# Mutational analysis of a nanobody designed against a DUF3783 protein

The target is a DUF3783 domain-containing protein from Eubacteriales.

Target sequence: MKETILLFHIPDKEKLLKIEMALFPLHVRLKHVKEEEYHQPLGVLAGIKDAVPAEGTYTGSALPDTMVVFAFFDDNRLNQALAALKKSGAGPLPYKAVLTPTNQFWTAHECFTELKREHEAMTP

Starting nanobody (VHH), numbered sequentially rather than by an antibody scheme: QLQLVESGGGLVQAGGSMRLSCAASGSIIGYLMGWHRQAPGKQRELVAAIRDDGILFDDSVKGRFTISRDNTKNTVYLQMNSLKVEDTAVYYCARYDVEDEALAYWGQGTQVTVSS

Modelled complex:
Amino acid sequence: MKETILLFHIPDKEKLLKIEMALFPLHVRLKHVKEEEYHQPLGVLAGIKDAVPAEGTYTGSALPDTMVVFAFFDDNRLNQALAALKKSGAGPLPYKAVLTPTNQFWTAHECFTELKREHEAMTP
Amino acid sequence: QLQLVESGGGLVQAGGSMRLSCAASGSIIGYLMGWHRQAPGKQRELVAAIRDDGILFDDSVKGRFTISRDNTKNTVYLQMNSLKVEDTAVYYCARYDVEDEALAYWGQGTQVTVSS
Repeated sequence: MKETILLFHIPDKEKLLKIEMALFPLHVRLKHVKEEEYHQPLGVLAGIKDAVPAEGTYTGSALPDTMVVFAFFDDNRLNQALAALKKSGAGPLPYKAVLTPTNQFWTAHECFTELKREHEAMTP
Repeated sequence: QLQLVESGGGLVQAGGSMRLSCAASGSIIGYLMGWHRQAPGKQRELVAAIRDDGILFDDSVKGRFTISRDNTKNTVYLQMNSLKVEDTAVYYCARYDVEDEALAYWGQGTQVTVSS
């Protein structure tokens, strides 16, 4: 499977450019997930073979903040991508996930909710 | 298929100014466009990038260089002011296709030489 990074909710154009130019040398697939796709399972968005797309279009709210999902990376490649993002100057990206056999069935909001809960548990 | 042609390079004294142009054979609307440079014995490095209303500069050129584009002429410009000898390099224009496996189309480059 091609290494894929899903990008959710990056309205600041400069921040987006920093992320894109930092990740460009890794030659990974970048997907800018549009709000109309937020009802789709993450596995569908990442391109898992035989994943079943949900019908219709999303009409709910935007994510409250930026989320990044890494799909099909091994540990070494993930560390390279994380290092590149840290050097990008885009600022903190506290909501990052790796695609898993469990969360591939989650929507963007379901994934973000879990990441926010984990983040709040880690900060006093 | 897409061709990018740089022009405007040459010899200039330190402290001087120069404007580079990059003419594309196709539309640049919606695409991330940018300039890289490669000095002798060094790797190619980002100088500046532009999309609709977003601009990014390498720290080494901030405040001295500006980037702009004319979508009707499919052309990107790099205005270089307060040039230093260390700005000497071949300057390459690029159109990035970041969503399609991070591919880029490159021009053939234009030489910029800054003499002291």

All structures and binding outcomes described here are computed predictions, not measurements.

## 1. p.Arg51Asn

The p.Arg51Asn variant is predicted to be an impaired binder relative to the starting design, the first incumbent. In the binder's CDR2, Arg51 lies against target Leu17 and forms a salt bridge with target Glu20. Asparagine is shorter and neutral, which may explain why no reliable pose emerges.

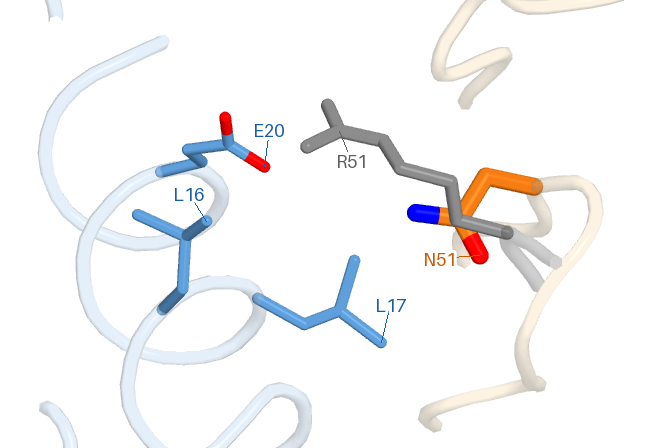
p.Arg51Asn near target Leu16, Leu17 and Glu20, with the old side chain gray, the new one orange and target residues blue. The close-ups each come from a single predicted structure, whose polar contacts are dashed; a bond that most other predictions lack is treated as absent in the text.

## 2. p.Leu32Val/p.Leu56Trp

Predicted binding after p.Leu32Val/p.Leu56Trp is worse than the incumbent's. Both leucines meet a target helix: Leu32 (CDR1) at Leu17 and Met21, and Leu56 (CDR2) at Lys18 and Met21. Shrinking one while enlarging the other plausibly spoils the fit around Met21, although the variant cannot be placed with confidence.

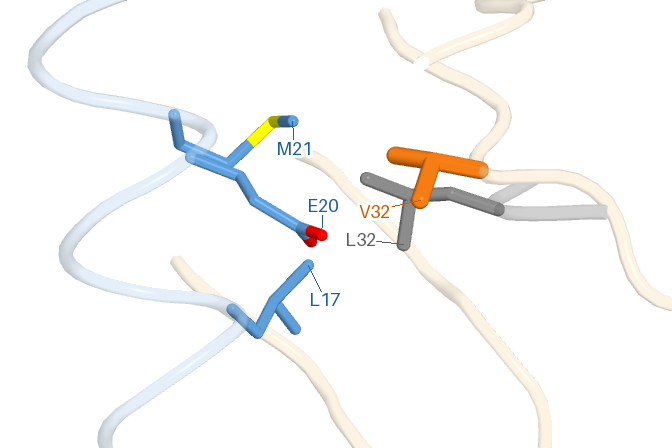
p.Leu32Val beside target Leu17, Glu20 and Met21.

## 3. p.Leu56Trp/p.Ala102Tyr

Introduced into the incumbent, p.Leu56Trp/p.Ala102Tyr loosens modelled binding. Large aromatic rings replace Leu56, next to target Lys18 and Met21, and Ala102 (CDR3), next to target Phe24 and His27. Either site may lack room, but the uncertain pose cannot show which.

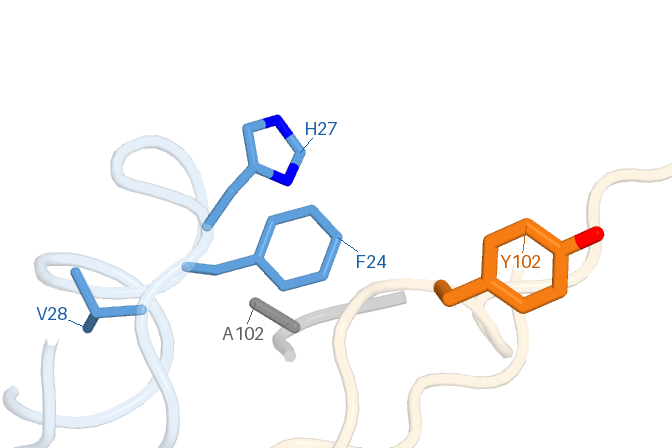
p.Ala102Tyr laid onto the incumbent's pose, with target Phe24, His27 and Val28.

## 4. p.Glu101Gly/p.Ala102Val

For p.Glu101Gly/p.Ala102Val, the computed verdict is impaired binding. In the incumbent's CDR3, Glu101 touches target Lys2 and Ala102 sits against target Phe24 and His27. Glycine could slacken the loop and branched valine could crowd the target, though no dependable complex is available to test either idea.

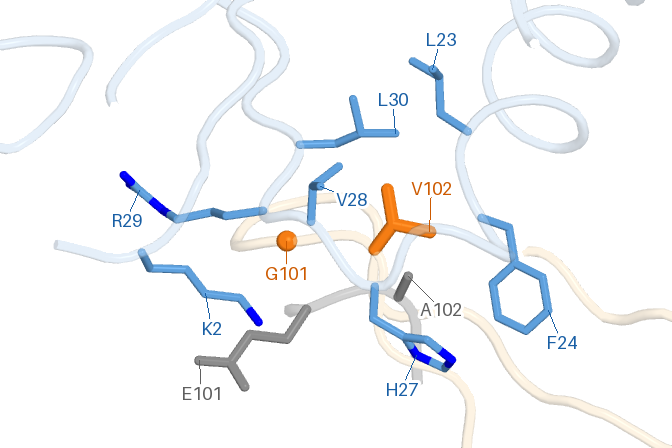
p.Glu101Gly/p.Ala102Val with target residues including Lys2, Phe24 and His27.

## 5. p.Arg51Val/p.Gly54Tyr

After p.Arg51Val/p.Gly54Tyr, expected binding falls below the incumbent's. Valine cannot replace the salt bridge from Arg51 to target Glu20, and tyrosine adds a ring where Gly54 (CDR2) only grazes target Leu17. The binding mode is unresolved. As in variant 1, losing arginine may suffice to explain the decline.

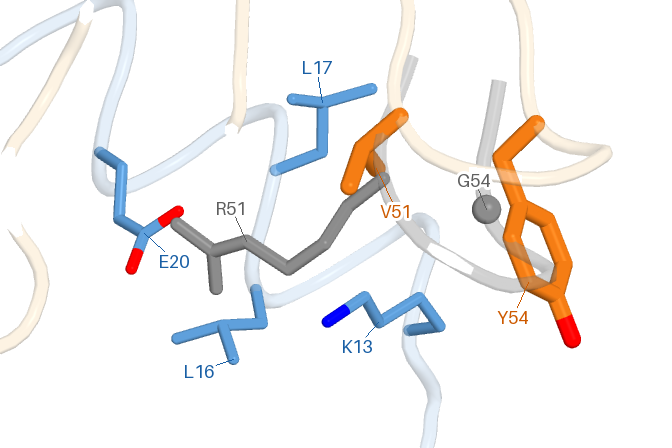
p.Arg51Val/p.Gly54Tyr near target Lys13, Leu16, Leu17 and Glu20.

## 6. p.Leu56Gln/p.Glu101Arg

Together, p.Leu56Gln/p.Glu101Arg weaken predicted binding. Glutamine puts a polar amide where Leu56 covers target Lys18 and Met21, while arginine reverses the charge beside target Lys2. Poorer hydrophobic contact and charge repulsion are both plausible, but the variant has no trustworthy pose.

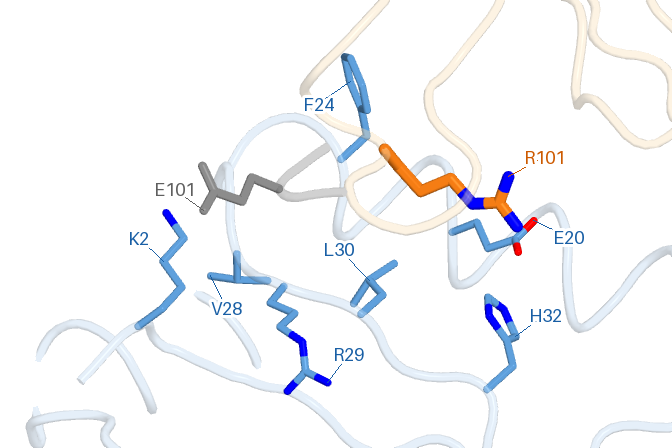
p.Glu101Arg laid onto the incumbent's pose, with target residues including Lys2, Val28 and Arg29.

## 7. p.Leu32Met/p.Leu56Gln

The p.Leu32Met/p.Leu56Gln variant is modelled as a poorer binder. The leucines contacting target Met21 give way to flexible methionine and polar glutamine, and no clear docking results. Every Leu56 replacement so far accompanies a decline, suggesting that leucine suits this site, though none is tested alone.

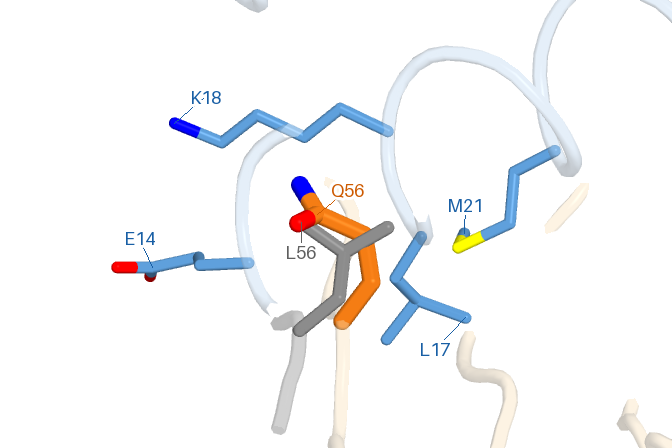
p.Leu56Gln beside target Glu14, Leu17, Lys18 and Met21.

## 8. p.Tyr96Thr/p.Glu101Ile

Binding with p.Tyr96Thr/p.Glu101Ile is predicted to be worse than the incumbent's. Tyr96 (CDR3) spans target Met21 and Phe24, a hydrophobic surface that threonine is probably too small to cover. Replacing Glu101, beside target Lys2, may also contribute. The new contacts cannot be assigned reliably, and the starting design remains the incumbent.

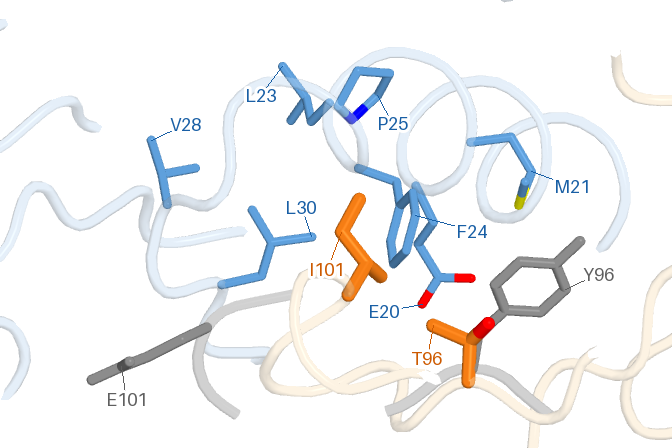
p.Tyr96Thr/p.Glu101Ile laid onto the incumbent's pose, with target residues including Met21, Phe24 and Val28.

## 9. p.Gly54Ala

Engineered into the incumbent, p.Gly54Ala tightens predicted binding. Whereas glycine only brushes target Leu17, alanine rests against target Lys13. Elsewhere, binder Asp100 gains a salt bridge with target Arg29, while binder Asp53 and Ala102 lose contact with target Lys13 and Phe24, respectively. The added methyl may supply nonpolar contact and steady CDR2. This variant becomes the incumbent.

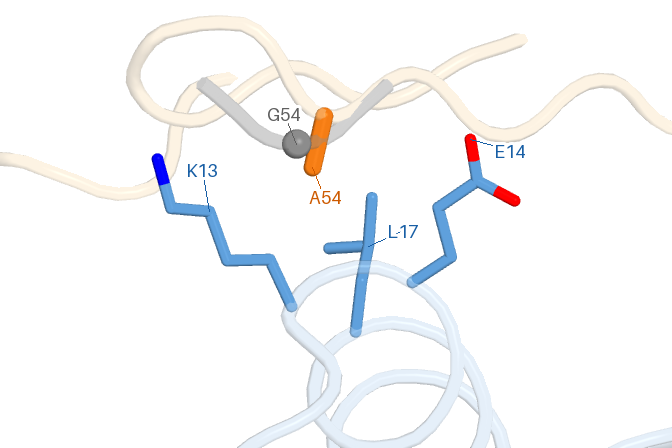
p.Gly54Ala near target Lys13, Glu14 and Leu17.

## 10. p.Leu32Ile/p.Ala54Gln

The p.Leu32Ile/p.Ala54Gln variant is predicted to be a greatly improved binder. Ile32 contacts target Leu17, Glu20 and Met21, as the incumbent's leucine does. Gln54 retains target Lys13 and also reaches Glu14, hydrogen bonding to its backbone.

Binder Ala102 regains target Phe24, and its backbone hydrogen bonds to target His27. Binder Ala49 loses target Met21, and binder Asp100 loses its salt bridge to target Arg29. Isoleucine's branching may fit the helix better, or glutamine's reach may help, but their effects are not separated. Both mutations are carried forward.

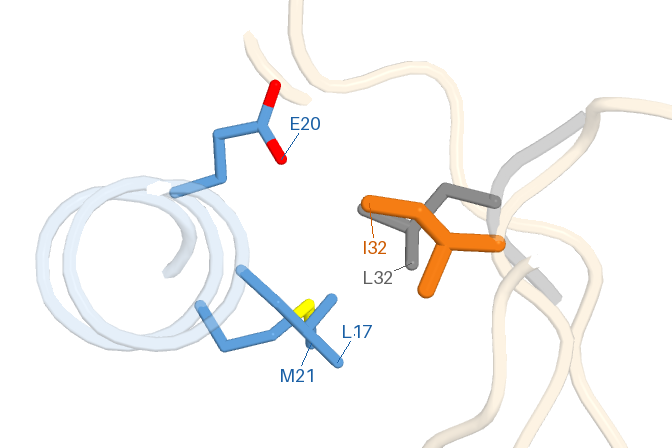
p.Leu32Ile beside target Leu17, Glu20 and Met21.

## 11. p.Arg51Lys

Computed binding after p.Arg51Lys is far worse than the new incumbent's. Lysine keeps the salt bridge to target Glu20 and adds contact with Leu17, and binder Ala49 regains target Met21. In CDR3, however, Val98 loses target Glu20, and Glu99 loses its contact and hydrogen bond with target His32. Positive charge alone thus appears insufficient, and arginine's longer, broader side chain may help position the neighboring loop.

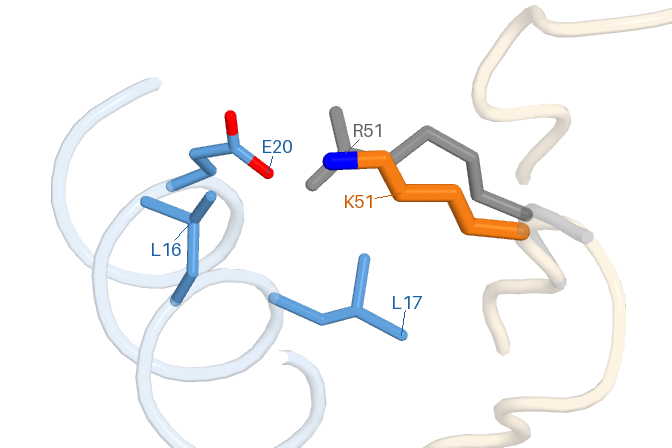
p.Arg51Lys near target Leu16, Leu17 and Glu20.

## 12. p.Arg51Lys/p.Glu99Gly

Added to the incumbent, p.Arg51Lys/p.Glu99Gly greatly loosens modelled binding. Lys51 again pairs with target Glu20 and touches Leu17. Gly99 gives up target His32 and only skims Arg29 and Leu30. Because p.Arg51Lys alone produces a large decline, glycine need not be responsible.

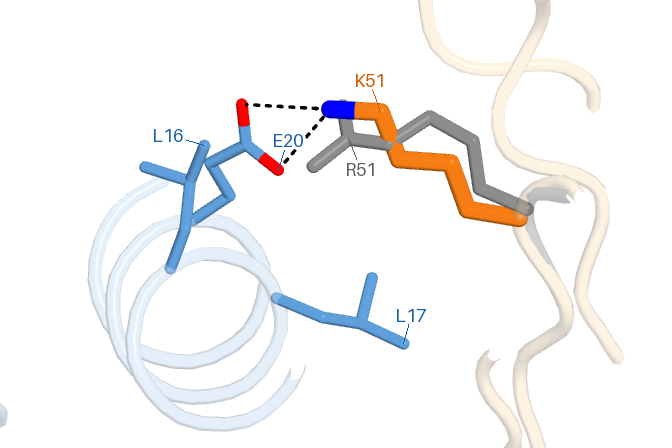
The p.Arg51Lys site of this variant, with target Leu16, Leu17 and Glu20.

## 13. p.Glu99Gly/p.Ala102Gly

For p.Glu99Gly/p.Ala102Gly, the predicted verdict is severely impaired binding. Gly99 scarcely reaches target His32. Gly102 exchanges alanine's contacts with target Phe24 and His27, including the hydrogen bond, for a backbone-to-backbone bond with target Leu30. Binder Gln54 also loses its packing against target Glu14. The alanine methyl may seat CDR3 on the helix, or the paired glycines may leave the loop too flexible.

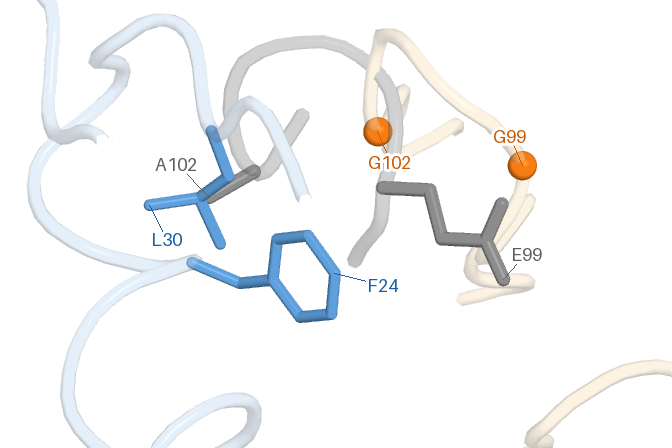
p.Glu99Gly/p.Ala102Gly near target Phe24 and Leu30, with the incumbent laid onto the new pose.

## 14. p.Tyr96Lys/p.Glu101Tyr

Expected binding after p.Tyr96Lys/p.Glu101Tyr is far below the incumbent's. Lysine puts a charge where Tyr96 covers target Met21 and Phe24, whereas Glu101 makes only glancing contact with target His27 and Val28. Losing the ring seems the likelier cause, consistent with variant 8, but both variants also alter position 101 and neither yields a credible pose.

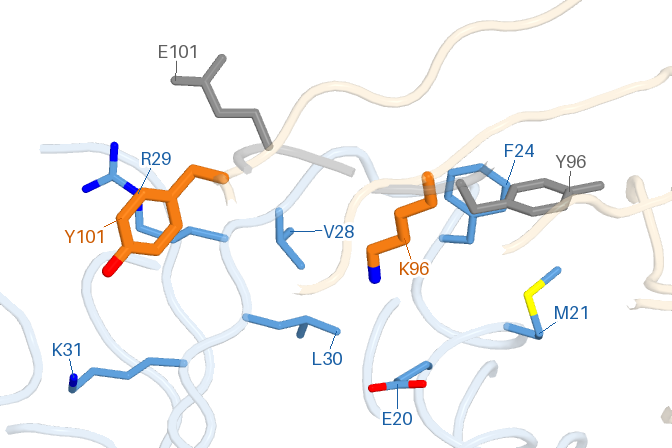
p.Tyr96Lys/p.Glu101Tyr with target residues including Met21, Phe24 and Val28.

## 15. p.Glu99Gln/p.Ala104Met

In the incumbent, p.Glu99Gln/p.Ala104Met sharply weakens predicted binding. Gln99 loses target His32 and finds no stable partner, while Met104 (CDR3) touches target Phe24 as alanine does. Binder Val98 and Ala102 detach from target Glu20 and His27, respectively. The larger methionine may displace CDR3, although its effect is not isolated.

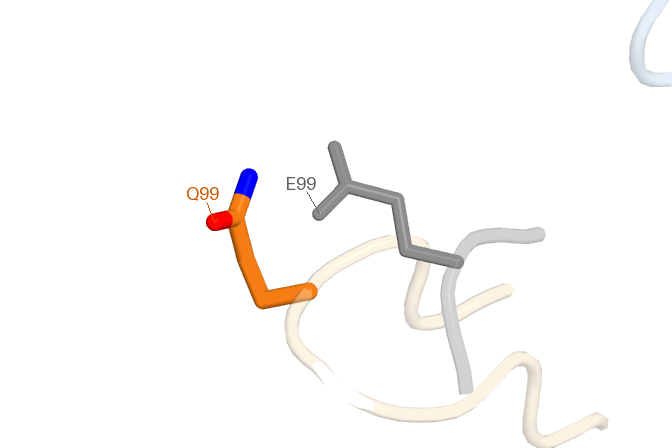
p.Glu99Gln, with the incumbent laid onto the new pose and no target residue near enough to draw.

## 16. p.Arg51Lys/p.Val98Arg

The p.Arg51Lys/p.Val98Arg variant is computed to be a much poorer binder. Arg51 and Val98 both engage target Glu20 in the incumbent. Although both replacements could pair with an acid, neither holds a consistent target contact, and the pose shifts. Crowding or repulsion between them may add to the cost of p.Arg51Lys.

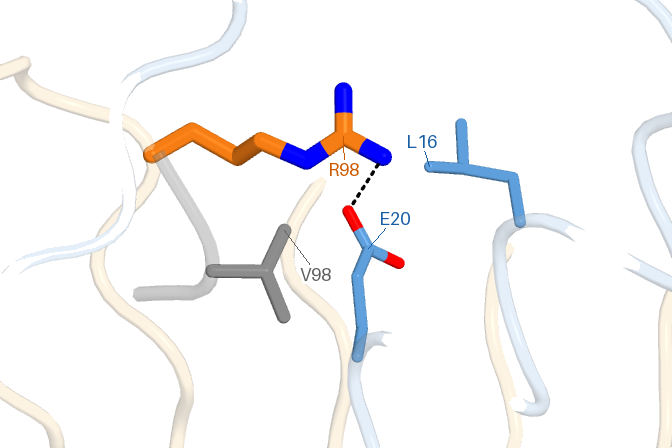
p.Val98Arg near target Leu16 and Glu20, with the incumbent laid onto the new pose.

## 17. p.Glu99Asp/p.Ala104Ser

Modelled binding after p.Glu99Asp/p.Ala104Ser is worse than the incumbent's. The shorter Asp99 loses the hydrogen bond to target His32, only grazing that residue and Leu30. Ser104 fails to keep alanine's contact with target Phe24, perhaps because a hydroxyl suits this nonpolar surface poorly. As in variant 15, binder Val98 and Ala102 release target Glu20 and His27.

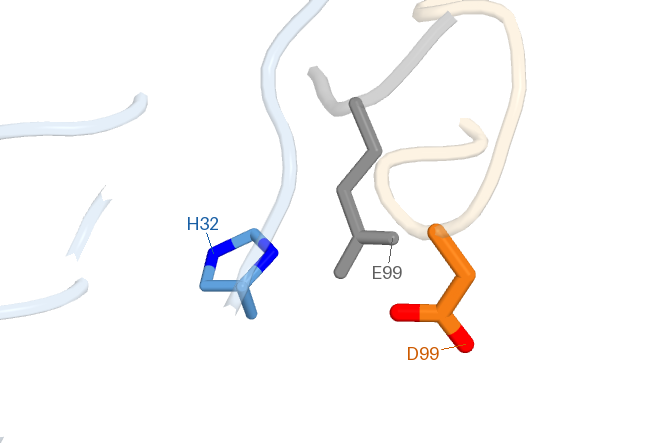
p.Glu99Asp near target His32, with the incumbent laid onto the new pose.

## 18. p.Ala49Leu

The p.Ala49Leu mutation is predicted to loosen binding greatly. Ala49 (CDR2) only just reaches target Leu17 and Met21, yet enlarging it leaves no well-defined complex. Leucine probably overfills a space where binder Ile32 and Leu56 already meet the helix. Variant 10 remains the incumbent.

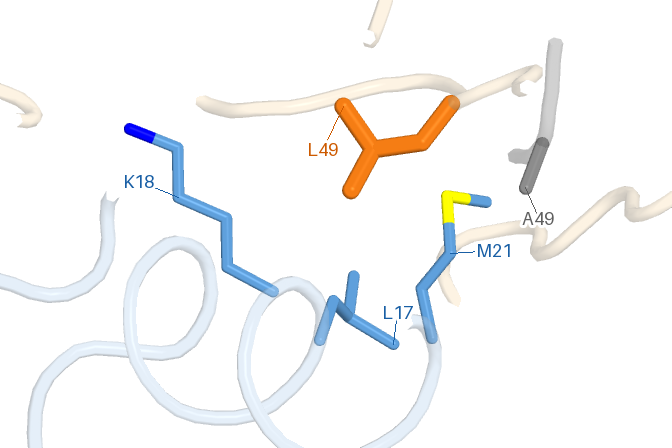
p.Ala49Leu beside target Leu17, Lys18 and Met21.

## 19. p.Gln54Ala/p.Glu99Gly

For p.Gln54Ala/p.Glu99Gly, the predicted verdict is improved binding. Ala54 gives up the hydrogen bond to target Glu14 but nestles against Lys13, Glu14 and Leu17. Gly99 trades target His32 for a backbone-to-backbone hydrogen bond with Leu30, and binder Asp100 recovers its salt bridge with target Arg29.

Glycine may let CDR3 approach this target strand. It also appears in variants 12 and 13, so any benefit may depend on retaining binder Arg51 and Ala102, or on the accompanying Ala54. Neither mutation can be credited alone, and both are kept.

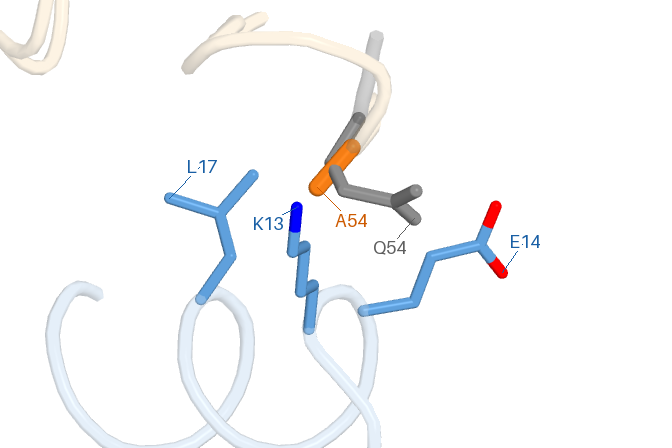
p.Gln54Ala near target Lys13, Glu14 and Leu17.

## Final design and target preferences

Variant 19 is the best design overall. It carries p.Leu32Ile/p.Gly54Ala/p.Glu99Gly relative to the start, has a confidently modelled interface and is predicted to bind far better.

Final sequence: QLQLVESGGGLVQAGGSMRLSCAASGSIIGYIMGWHRQAPGKQRELVAAIRDDAILFDDSVKGRFTISRDNTKNTVYLQMNSLKVEDTAVYYCARYDVGDEALAYWGQGTQVTVSS

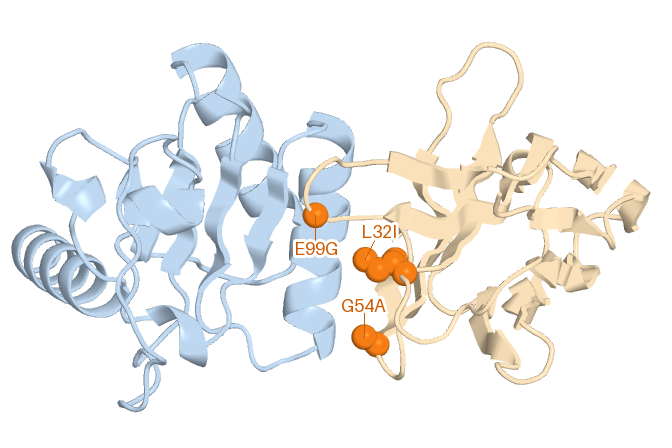
The final complex, with the target pale blue, the binder pale orange and side chains that differ from the start as orange spheres.

The predictions favor closely fitted hydrophobic cover for the target's helical Leu17, Met21 and Phe24. On the binder, aliphatic Ile32, Leu56 and framework Leu46 surround Met21, while aromatic Tyr96 bridges it to Phe24. Alanine is favored at binder positions 102 and 104, against target Phe24, and at position 49. At binder position 54, beside target Lys13 and Glu14, alanine outperforms glycine, and glutamine is also accommodated.

Among polar interactions, the predictions favor arginine at binder position 51 for target Glu20, with binder Val98 alongside. In the best model, binder Gly99 and Asp100 engage the target strand at Leu30 and Arg29, and the hydrogen bond to target His32 is dispensable.

Single mutations argue most directly against replacing binder Arg51, even with lysine, or enlarging Ala49 to leucine. Paired mutations suggest, less firmly, avoiding bulky aromatic or polar residues at binder position 56, loss of the ring at 96, and departures from alanine at 102 and 104.